# Editing a nanobody against a Rhodococcus DUF6197 protein

The binder covered a surface of helices and adjoining loops on a DUF6197 family protein from Rhodococcus. This surface mixed aromatic and aliphatic side chains with acidic and basic ones.

Target sequence: MSTGMRLDISAVLNEAAEAIEREGWGQGEYRNPRTGCLCALGAIRVATGVDQDQERIRDYFKAVDALVKHVGDVAVWNDETDRTQAEVVAKLREAAKGCEVSL

Starting nanobody (VHH): QVQLQESGGGLVQAGGSLRLSCAASGRDLSGYVTAWFRQTPGKEREFVAAINWKDGKTLYADSVKGRLTISRGNAKNTVSLQMNVLKPDDTAVYYCAATPLGDQHFGVYWGQGTQVTVSS

Folding the sequences together gives this model.
């Protein structure tokens, strides 16, 4: 693993859940520029740091794919009318637990 | 919504070459990052390569550096993976993936995969 550091995907998903708890949860956009609220995808972008370091894209793809296994299309799921912050945080943490299977 | 379709997979002898292609429909890939992943049965998808369409920057897994090359394809809205000096360990289903990193609120899109089999 000499080129670029790999992120622990379970840690990324837990960090994303924490980011939503800190900043608030949003729909329809990665991050609301006025409030700072994050959708599930925006929270994962923050947790991986991919917007500041494009080499994190491999980790971003992997983290989102881990959540897809639980909810399907993340943007569609996040943006459903009856969705709540509590559900999004719980699902991120559930996906994180799914990644803790031994290497 | 973006739909991705891989092509170019098949059976090749070790040391041979293949060129995979991924065609996108639904949206223009400008502003996207596209990537190739691969998967063998019973294992998680493994990152192979990515290219950012805005600046052309590429990223490769260490296991494929020098042998595989990702590029924007000659055909509109395509990405290619040139695969040289193929080894039996390269046998896998290869998936194209895409995601925007700009302001666009879309998730990650995956193709259906194309089988690459490298015989000894």
């Amino acid at each position: 693993m000499s080129t670029g550091m790999r992120l622990d995907i379970s840690a990324v998903l837990n960090e994303a859940a924490e980011a939503i708890e800190r900043e608030g949860w949003g729909q329809g956009e990665y991050r609301n520029p006025r409030t700072g609220c994050l959708c599930a995808l925006g929270a994962i972008r923050v947790a991986t740091g991919v917007d500041q370091d494009q080499e994190r894209i491999r980790d971003y793809f992997k983290a989102v794919d881990a959540l897809v296994k639980h909810v399907g299309d993340v943007a569609v799921w996040n943006d459903e009318t009856d969705r709540t912050q509590a559900e999004v945080v719980a699902k991120l943490r559930e996906a994180a637990k799914g990644c803790e299977v031994s290497l | 919504q973006v739909q991705l379709q891989e092509s170019g997979g098949g059976l090749v002898q070790a040391g041979g070459s293949l060129r995979l292609s991924c065609a996108a429909s639904g949206r223009d890939l400008s502003g996207y990052v596209t990537a190739w992943f691969r998967q063998t049965p019973g294992k998680e998808r493994e990152f192979v390569a990515a290219i950012n369409w805005k600046d052309g920057k590429t990223l490769y897994a260490d296991s494929v550096k020098g042998r595989l090359t990702i590029s924007r394809g000659n055909a509109k809205n395509t990405v290619s993976l040139q695969m040289n000096v193929l080894k039996p360990d390269d046998t896998a289903v290869y998936y194209c993936a895409a995601t925007p990193l700009g302001d666009q609120h879309f998730g990650v899109y995956w193709g259906q995969g194309t089988q690459v089999t490298v015989s000894s």

Residues are numbered sequentially along each chain, without an antibody numbering scheme. All structures and outcomes here were predicted by computation, and none was checked in the laboratory. Each mutant was made from and compared with the baseline, the best design up to that point. Edited residues always belong to the binder.

## 1. Leu59 to Glu, Thr99 to Val

Leu59, in CDR2, rested against the target's Glu55, while Thr99, in CDR3, lay on the target's Tyr60 and Phe61. Together the edits were predicted to be very harmful.

Val99 kept those aromatic contacts. Glu59 reached the target's Gln54 but put a negative charge beside Glu55. Repulsion was a plausible cause, although the loss of the threonine hydroxyl could also have mattered.

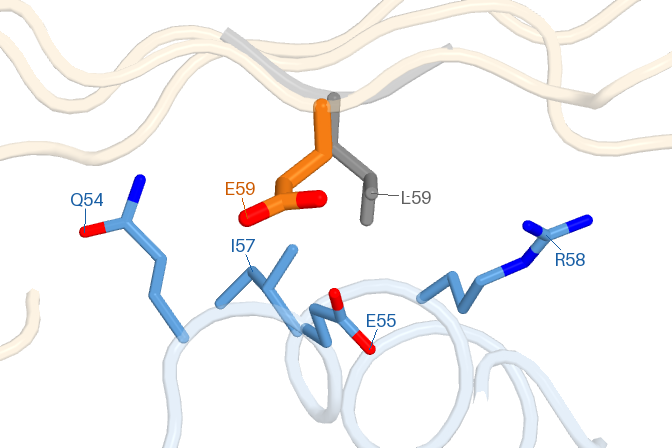
Leu59 to Glu, with the old side chain gray, the new one orange, and the target's Gln54, Glu55, Ile57 and Arg58 blue. Dashes in these pictures mark polar contacts in a single prediction; the description keeps to bonds found in a majority of the models.

## 2. Leu101 to Gln, His105 to Lys

In CDR3, Leu101 touched the target's Val50 and Ile57, and its backbone hydrogen-bonded to target Arg45. His105 sat against the target's Gly28, Glu29, Cys39 and Ala75 and hydrogen-bonded to Asp79. Replacing both was predicted to be harmless, though no gain, and the baseline stayed.

Gln101 made no lasting contact, and Lys105 only grazed target Tyr30. The binder's Phe106 lost its bond to Tyr30 but settled against the target's Leu41 and Ala75, perhaps offsetting the losses.

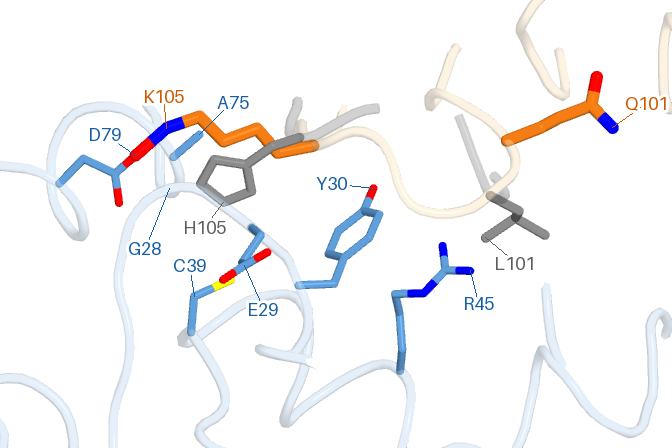
Leu101 to Gln and His105 to Lys, with target residues including Glu29, Tyr30, Arg45 and Asp79.

## 3. Thr99 to Trp

This edit put the largest side chain where threonine met the target's Tyr60 and Phe61. The prediction was that it would be severely harmful.

The mutant could not be placed on the target with confidence, so its contacts were unknown. There was probably too little room for an indole ring.

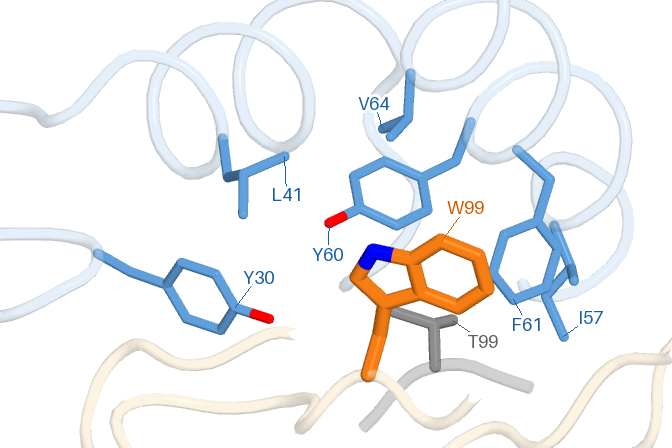
Thr99 to Trp, with target residues including Tyr30, Tyr60 and Phe61.

## 4. Asp55 to Trp, Thr99 to Glu, Phe106 to Val

Asp55, in CDR2, skimmed the target's Gln54. Thr99 lay on the aromatic pair, and the backbone of Phe106 bonded to target Tyr30. The combination was predicted to be highly harmful.

Glu99 gained a salt bridge to target Arg45 and a hydrogen bond to target Tyr60, while Trp55 and Val106 made only glancing contact. However, the binder's backbone bonds from residues 101 and 102 to Arg45, and from 104 and 106 to Tyr30, disappeared. The salt bridge apparently could not make up for a loosened CDR3.

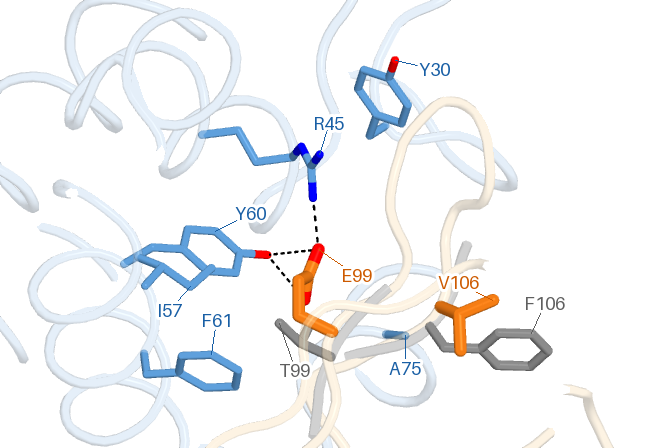
Thr99 to Glu and Phe106 to Val, with target residues including Tyr30, Arg45, Tyr60 and Phe61.

## 5. Ala35 to Phe, Ala97 to Val, His105 to Asn

Ala35 in CDR1 and Ala97 in CDR3 both touched the target's Phe61, and His105 bonded to target Asp79. This mutant's edits were predicted to do great harm.

Phe35 and Val97 still met Phe61, but Asn105 only brushed target Tyr30. The binder's framework gained salt bridges to the target's Lys69 and Asp65, while Thr99 left target Tyr60. Extra bulk over Phe61 may have shifted the binder, though this mutant alone could not assign blame.

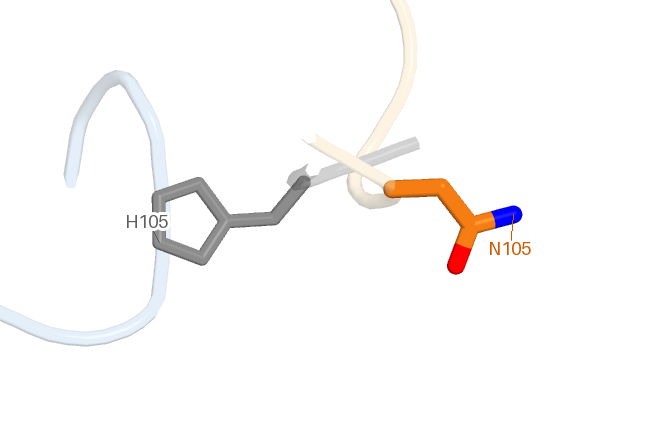
His105 to Asn, with the old binder laid onto the new pose and no target residue close enough to draw.

## 6. Leu59 to Ile

Leu59, lying against the target's Glu55, was exchanged for its isomer. The swap was predicted to be harmless, and leucine was retained.

Ile59 touched both Glu55 and Gln54 of the target. Similar size and no charge probably made the two side chains interchangeable.

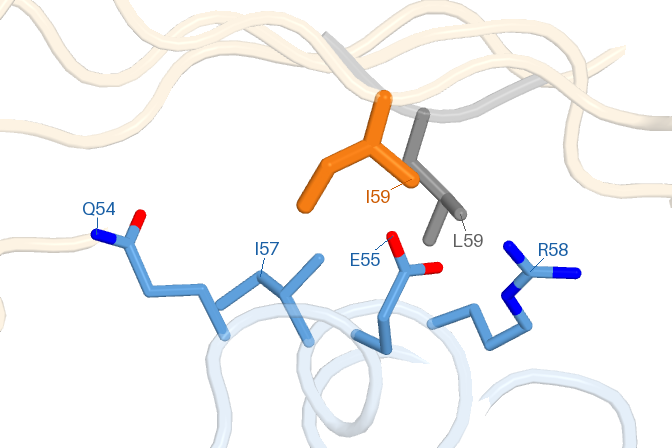
Leu59 to Ile, with the target's Gln54, Glu55, Ile57 and Arg58.

## 7. Pro100 to Phe

Pro100, in CDR3, made only faint contact with the target's Tyr30 and Arg45. Phenylalanine was predicted to make no real difference, leaving the baseline unchanged.

The backbone of Phe100 bonded to Tyr30, while the binder's Gln104 lost its own bond there. Leu101 gained contact with the target's Arg45 and Tyr60. This version of the loop seemed able to trade one contact for another.

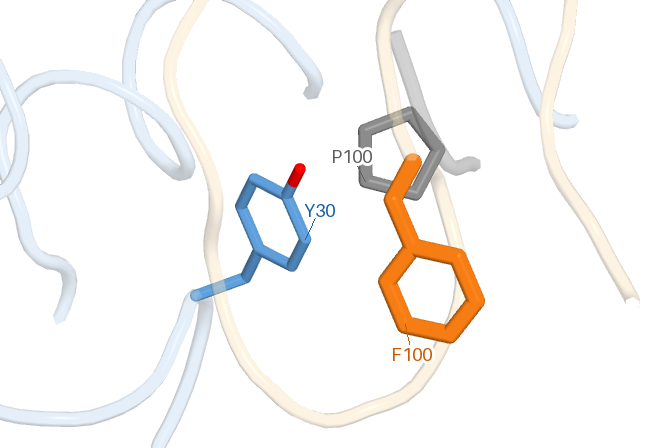
Pro100 to Phe, with the target's Tyr30.

## 8. Leu59 to Phe, Gly102 to Arg

Leu59 touched target Glu55, and the backbone of Gly102, in CDR3, bonded to target Arg45. Enlarging both was predicted to be harmful.

Phe59 spread over the target's Gln54, Glu55 and Ile57. Arg102 lost the backbone bond, although Pro100 acquired one to the same target arginine. A positive charge near Arg45 may have been unwelcome, but the two edits were not separated.

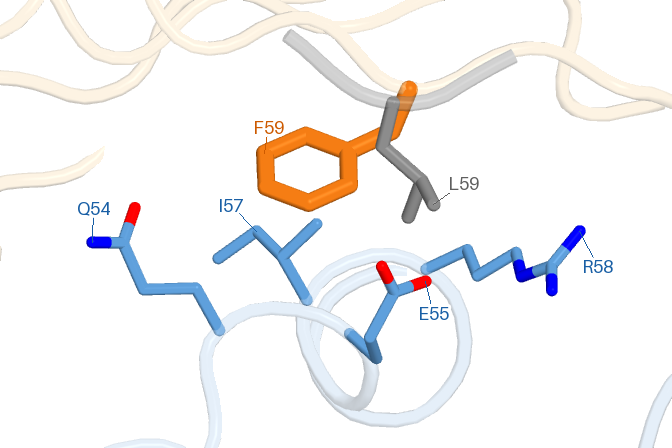
Leu59 to Phe, with the target's Gln54, Glu55, Ile57 and Arg58.

## 9. His105 to Asn

This time the edit came alone, removing the histidine that lay against the target's Gly28, Glu29, Cys39 and Ala75 and bonded to Asp79. It was predicted to be helpful, and the mutant became the baseline.

Asn105 itself hardly met the target. Instead, the binder's Phe106 moved against Gly28 and Glu29, and Thr99 gained a hydrogen bond to target Tyr30, while residues 104 and 106 lost theirs. The benefit probably came from reseating the loop. In hindsight, this pointed to the alanine replacements as the trouble in mutant 5.

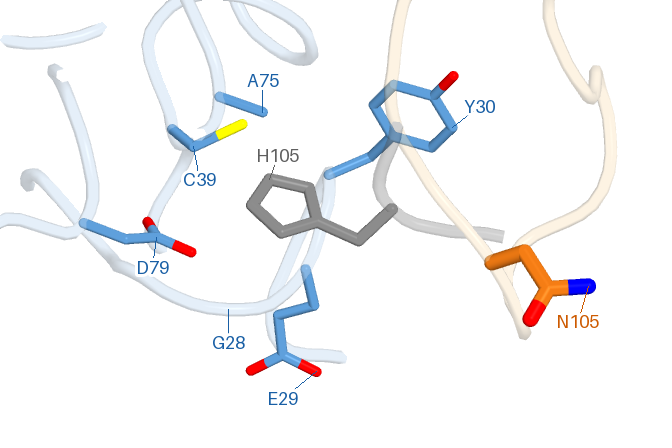
His105 to Asn, with the target's Gly28, Glu29, Tyr30, Cys39, Ala75 and Asp79.

## 10. Gly102 to Ser, Phe106 to His

Gly102 now only skirted the target's Tyr30 and Arg45. Phe106 occupied the site lined by the target's Gly28, Glu29, Tyr30, Cys39, Leu41 and Ala75. Predicted to be helpful as a pair, both edits were carried forward.

His106 kept most of those contacts and bonded to target Asp79, as His105 once had. Ser102 stayed peripheral, but the binder's Asp103 gained backbone bonds with the target's Tyr30 and Arg31 and a salt bridge to Arg45. A ring able to donate a hydrogen bond likely suited this site, though serine may have contributed too.

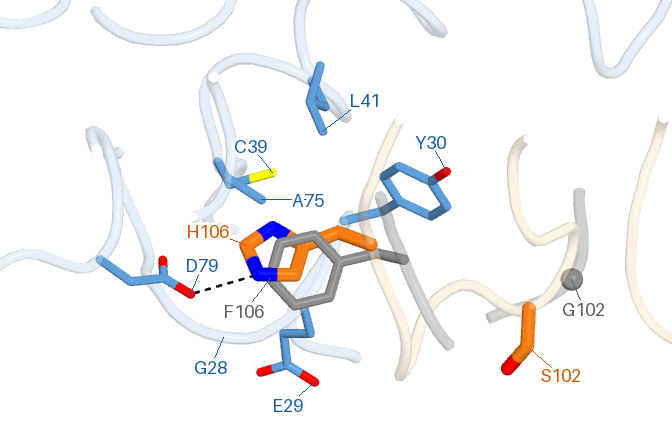
Gly102 to Ser and Phe106 to His, with target residues including Gly28, Glu29, Tyr30 and Asp79.

## 11. Pro100 to Ser, Asp103 to Asn, His106 to Asp

Pro100 lay against target Tyr30 and bonded to it through the backbone. Asp103 paired with the target's loop backbone and Arg45, but sat near target Asp51. His106 bonded to target Asp79. The three edits were predicted to be harmful overall.

Ser100 kept only the backbone bond, and Asn103 traded the salt bridge for a hydrogen bond to target Glu29. Asp106 was left with a backbone bond to Tyr30. A carboxylate was probably a poor substitute for the ring in a site flanked by Glu29 and Asp79.

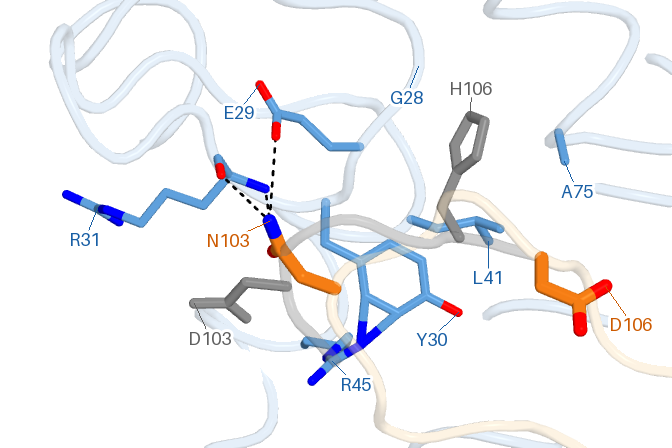
Asp103 to Asn and His106 to Asp, with target residues including Glu29, Tyr30, Arg31 and Arg45.

## 12. Pro100 to Tyr

Here only Pro100, resting against target Tyr30, was replaced. Tyrosine was predicted to be harmful.

It kept the backbone bond but lost the packing, and the binder's Asp103 lost its backbone pairing with the target's Tyr30 and Arg31. Phenylalanine had been tolerated in the starting loop, so proline may have become important only once the loop was reseated.

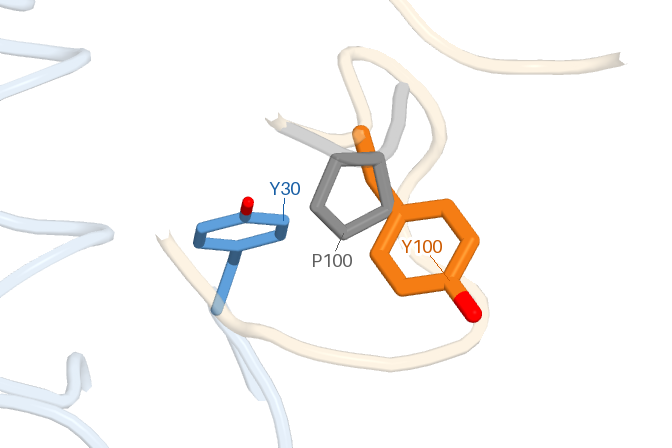
Pro100 to Tyr, with the target's Tyr30.

## 13. Gly31 to Asp, Leu101 to Met, Asp103 to Asn

Gly31, in CDR1, had no stable contact, and the backbone of Leu101 bonded to target Arg45. Asp103 formed a salt bridge with that arginine, close to target Asp51. This set was predicted to be helpful and gave the new baseline.

Asp31 remained clear of the target, and Met101 kept the backbone bond. Asn103 bonded to the target's Glu29 and to the backbone of Tyr30 and Arg31, while His106 gained a bond to the backbone of target Gly28. Removing a negative charge near Asp51 may have outweighed the lost salt bridge, but no edit was isolated.

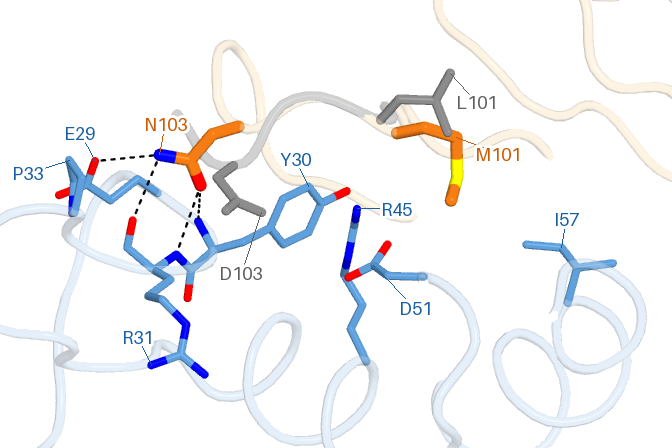
Leu101 to Met and Asp103 to Asn, with target residues including Glu29, Tyr30, Arg31, Arg45 and Asp51.

## 14. Ser102 to Arg, Asn103 to Leu, Gly107 to Lys

Ser102 grazed target Tyr30, Asn103 bonded to the target loop from Glu29 to Arg31, and the backbone of Gly107, also in CDR3, bonded to Tyr30. Changing all three was predicted to be very harmful.

Leu103 held a backbone bond to Tyr30 but lost the bonds to Glu29 and Arg31. Arg102 again lay near target Arg45, and Lys107 kept its backbone bond. Lost polar contacts, repulsion and crowding were all possible causes.

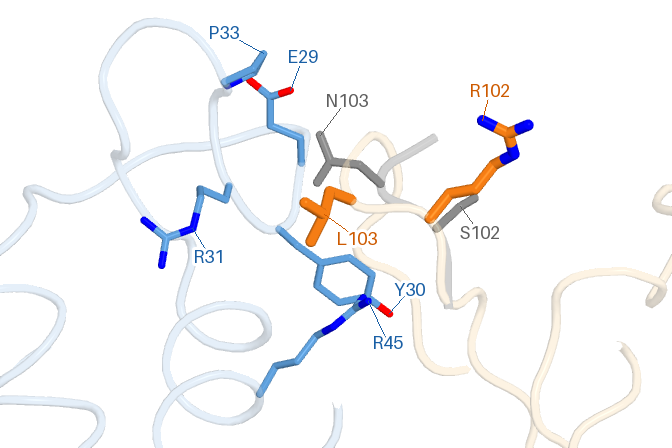
Ser102 to Arg and Asn103 to Leu, with the target's Glu29, Tyr30, Arg31, Pro33 and Arg45.

## 15. Asn105 to Trp, Gly107 to Leu

Asn105 brushed target Tyr30, to which Gly107 bonded through its backbone. The bulkier pair was predicted to be strongly harmful.

Both new residues made backbone bonds to Tyr30, while the binder's Asn103 lost its bond to target Glu29. So modest a change in contacts did not explain the size of the penalty.

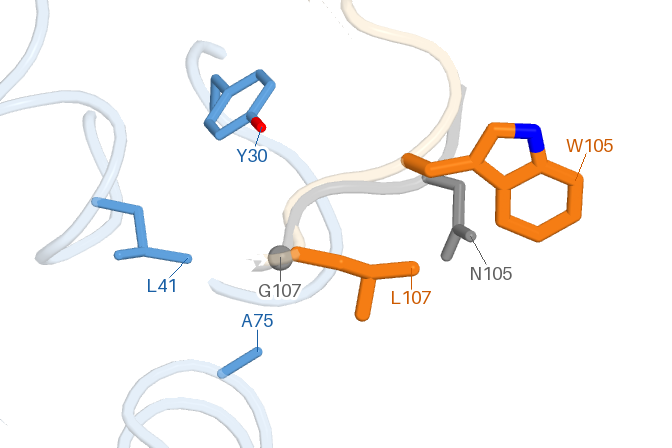
Asn105 to Trp and Gly107 to Leu, with the target's Tyr30, Leu41 and Ala75.

## 16. Gly107 to Phe

Gly107, with its backbone bond to target Tyr30, was now edited alone. Severe harm was predicted.

No reliable arrangement of the complex emerged. Glycine takes little room and allows unusual backbone angles, and a need for either property would also fit the results with lysine and leucine here.

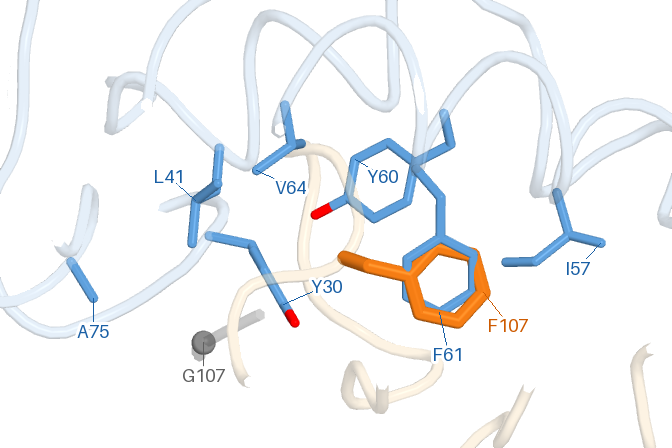
Gly107 to Phe, laid onto the earlier design's pose, with target residues including Tyr30, Leu41, Tyr60 and Phe61.

## 17. Val33 to Thr, Leu59 to Ser, Val108 to His

Val33, in CDR1, touched target Ile57, and Leu59 lay along the target's Glu55 and Arg58. Val108, in CDR3, nestled among the target's Leu41, Tyr60, Phe61 and Val64. These more polar replacements were predicted to be very harmful.

Thr33 kept its contact, but Ser59 scarcely reached the target. His108 bonded to the backbone of target Val74 and left Tyr60 and Phe61, and the framework's Arg45 lost its salt bridge to target Asp65. Reduced hydrophobic packing was the likely cost.

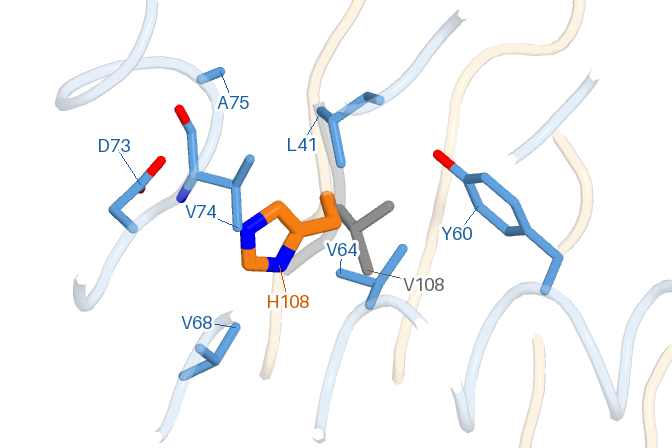
Val108 to His, with target residues including Leu41, Tyr60, Val64 and Val74.

## 18. Ser102 to Ala

Ser102 had only a passing contact with target Tyr30. Removing its hydroxyl was predicted to be harmless, without improving on the baseline.

Ala102 was equally peripheral. Neighbouring residues lost some hydrogen bonds involving backbone atoms, and His106 regained contact with target Cys39. The hydroxyl seemed dispensable.

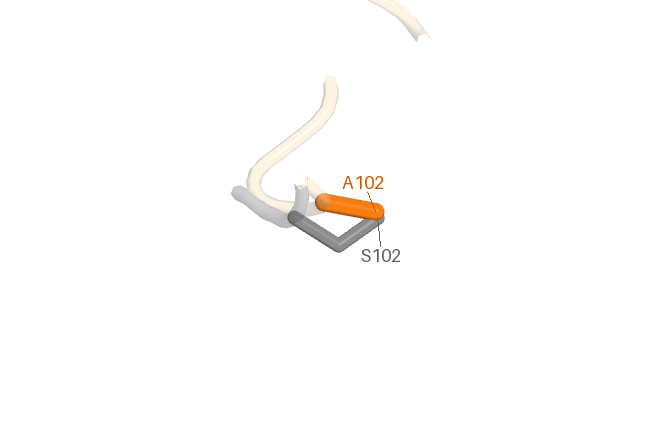
Ser102 to Ala, with no target residue close enough to draw.

## The resulting design and its interface

Mutant 13 was the best design, predicted to be far better than the start and to form a confidently modelled interface. It carried Gly31 to Asp, Leu101 to Met, Gly102 to Ser, Asp103 to Asn, His105 to Asn and Phe106 to His.

Final sequence: QVQLQESGGGLVQAGGSLRLSCAASGRDLSDYVTAWFRQTPGKEREFVAAINWKDGKTLYADSVKGRLTISRGNAKNTVSLQMNVLKPDDTAVYYCAATPMSNQNHGVYWGQGTQVTVSS

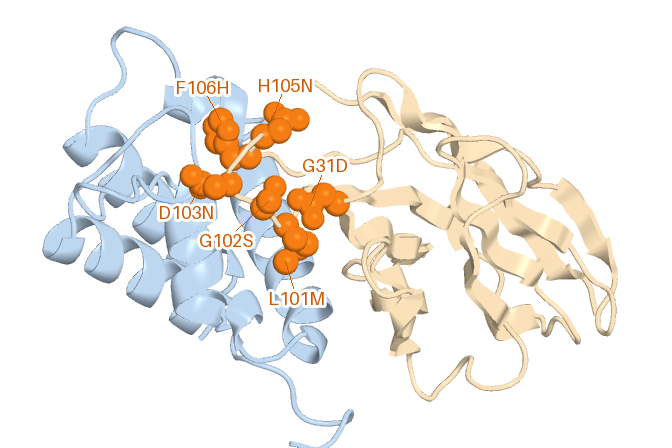
The whole final complex, with the target pale blue, the binder pale orange and side chains that differ from the start as orange spheres.

The predictions favored small or aliphatic binder residues over the target's hydrophobic patch: Val33 on Ile57, Ala35 and Ala97 on Phe61, and Thr99 and Val108 against Tyr60 and Phe61. Leucine or isoleucine suited binder position 59. The framework's Phe37 and Trp110 also covered Phe61, and its Glu44 and Arg45 paired with the target's Lys62 and Asp65.

Against the target's loop, they favored hydrogen bonding: His106 reaching Asp79, Asn103 meeting Glu29 to Arg31, and Pro100 and Gly107 presenting backbone to Tyr30. Asparagine at binder position 105 appeared to let this loop seat well, and serine or alanine served at 102.

The clearest things to avoid were large rings at binder positions 99 and 107, and tyrosine at 100 in the reseated loop. With less certainty, because the edits came in groups, the predictions also disfavored bulk at 35 and 97, acids at 59 and 106, arginine at 102 and a polar residue at 108.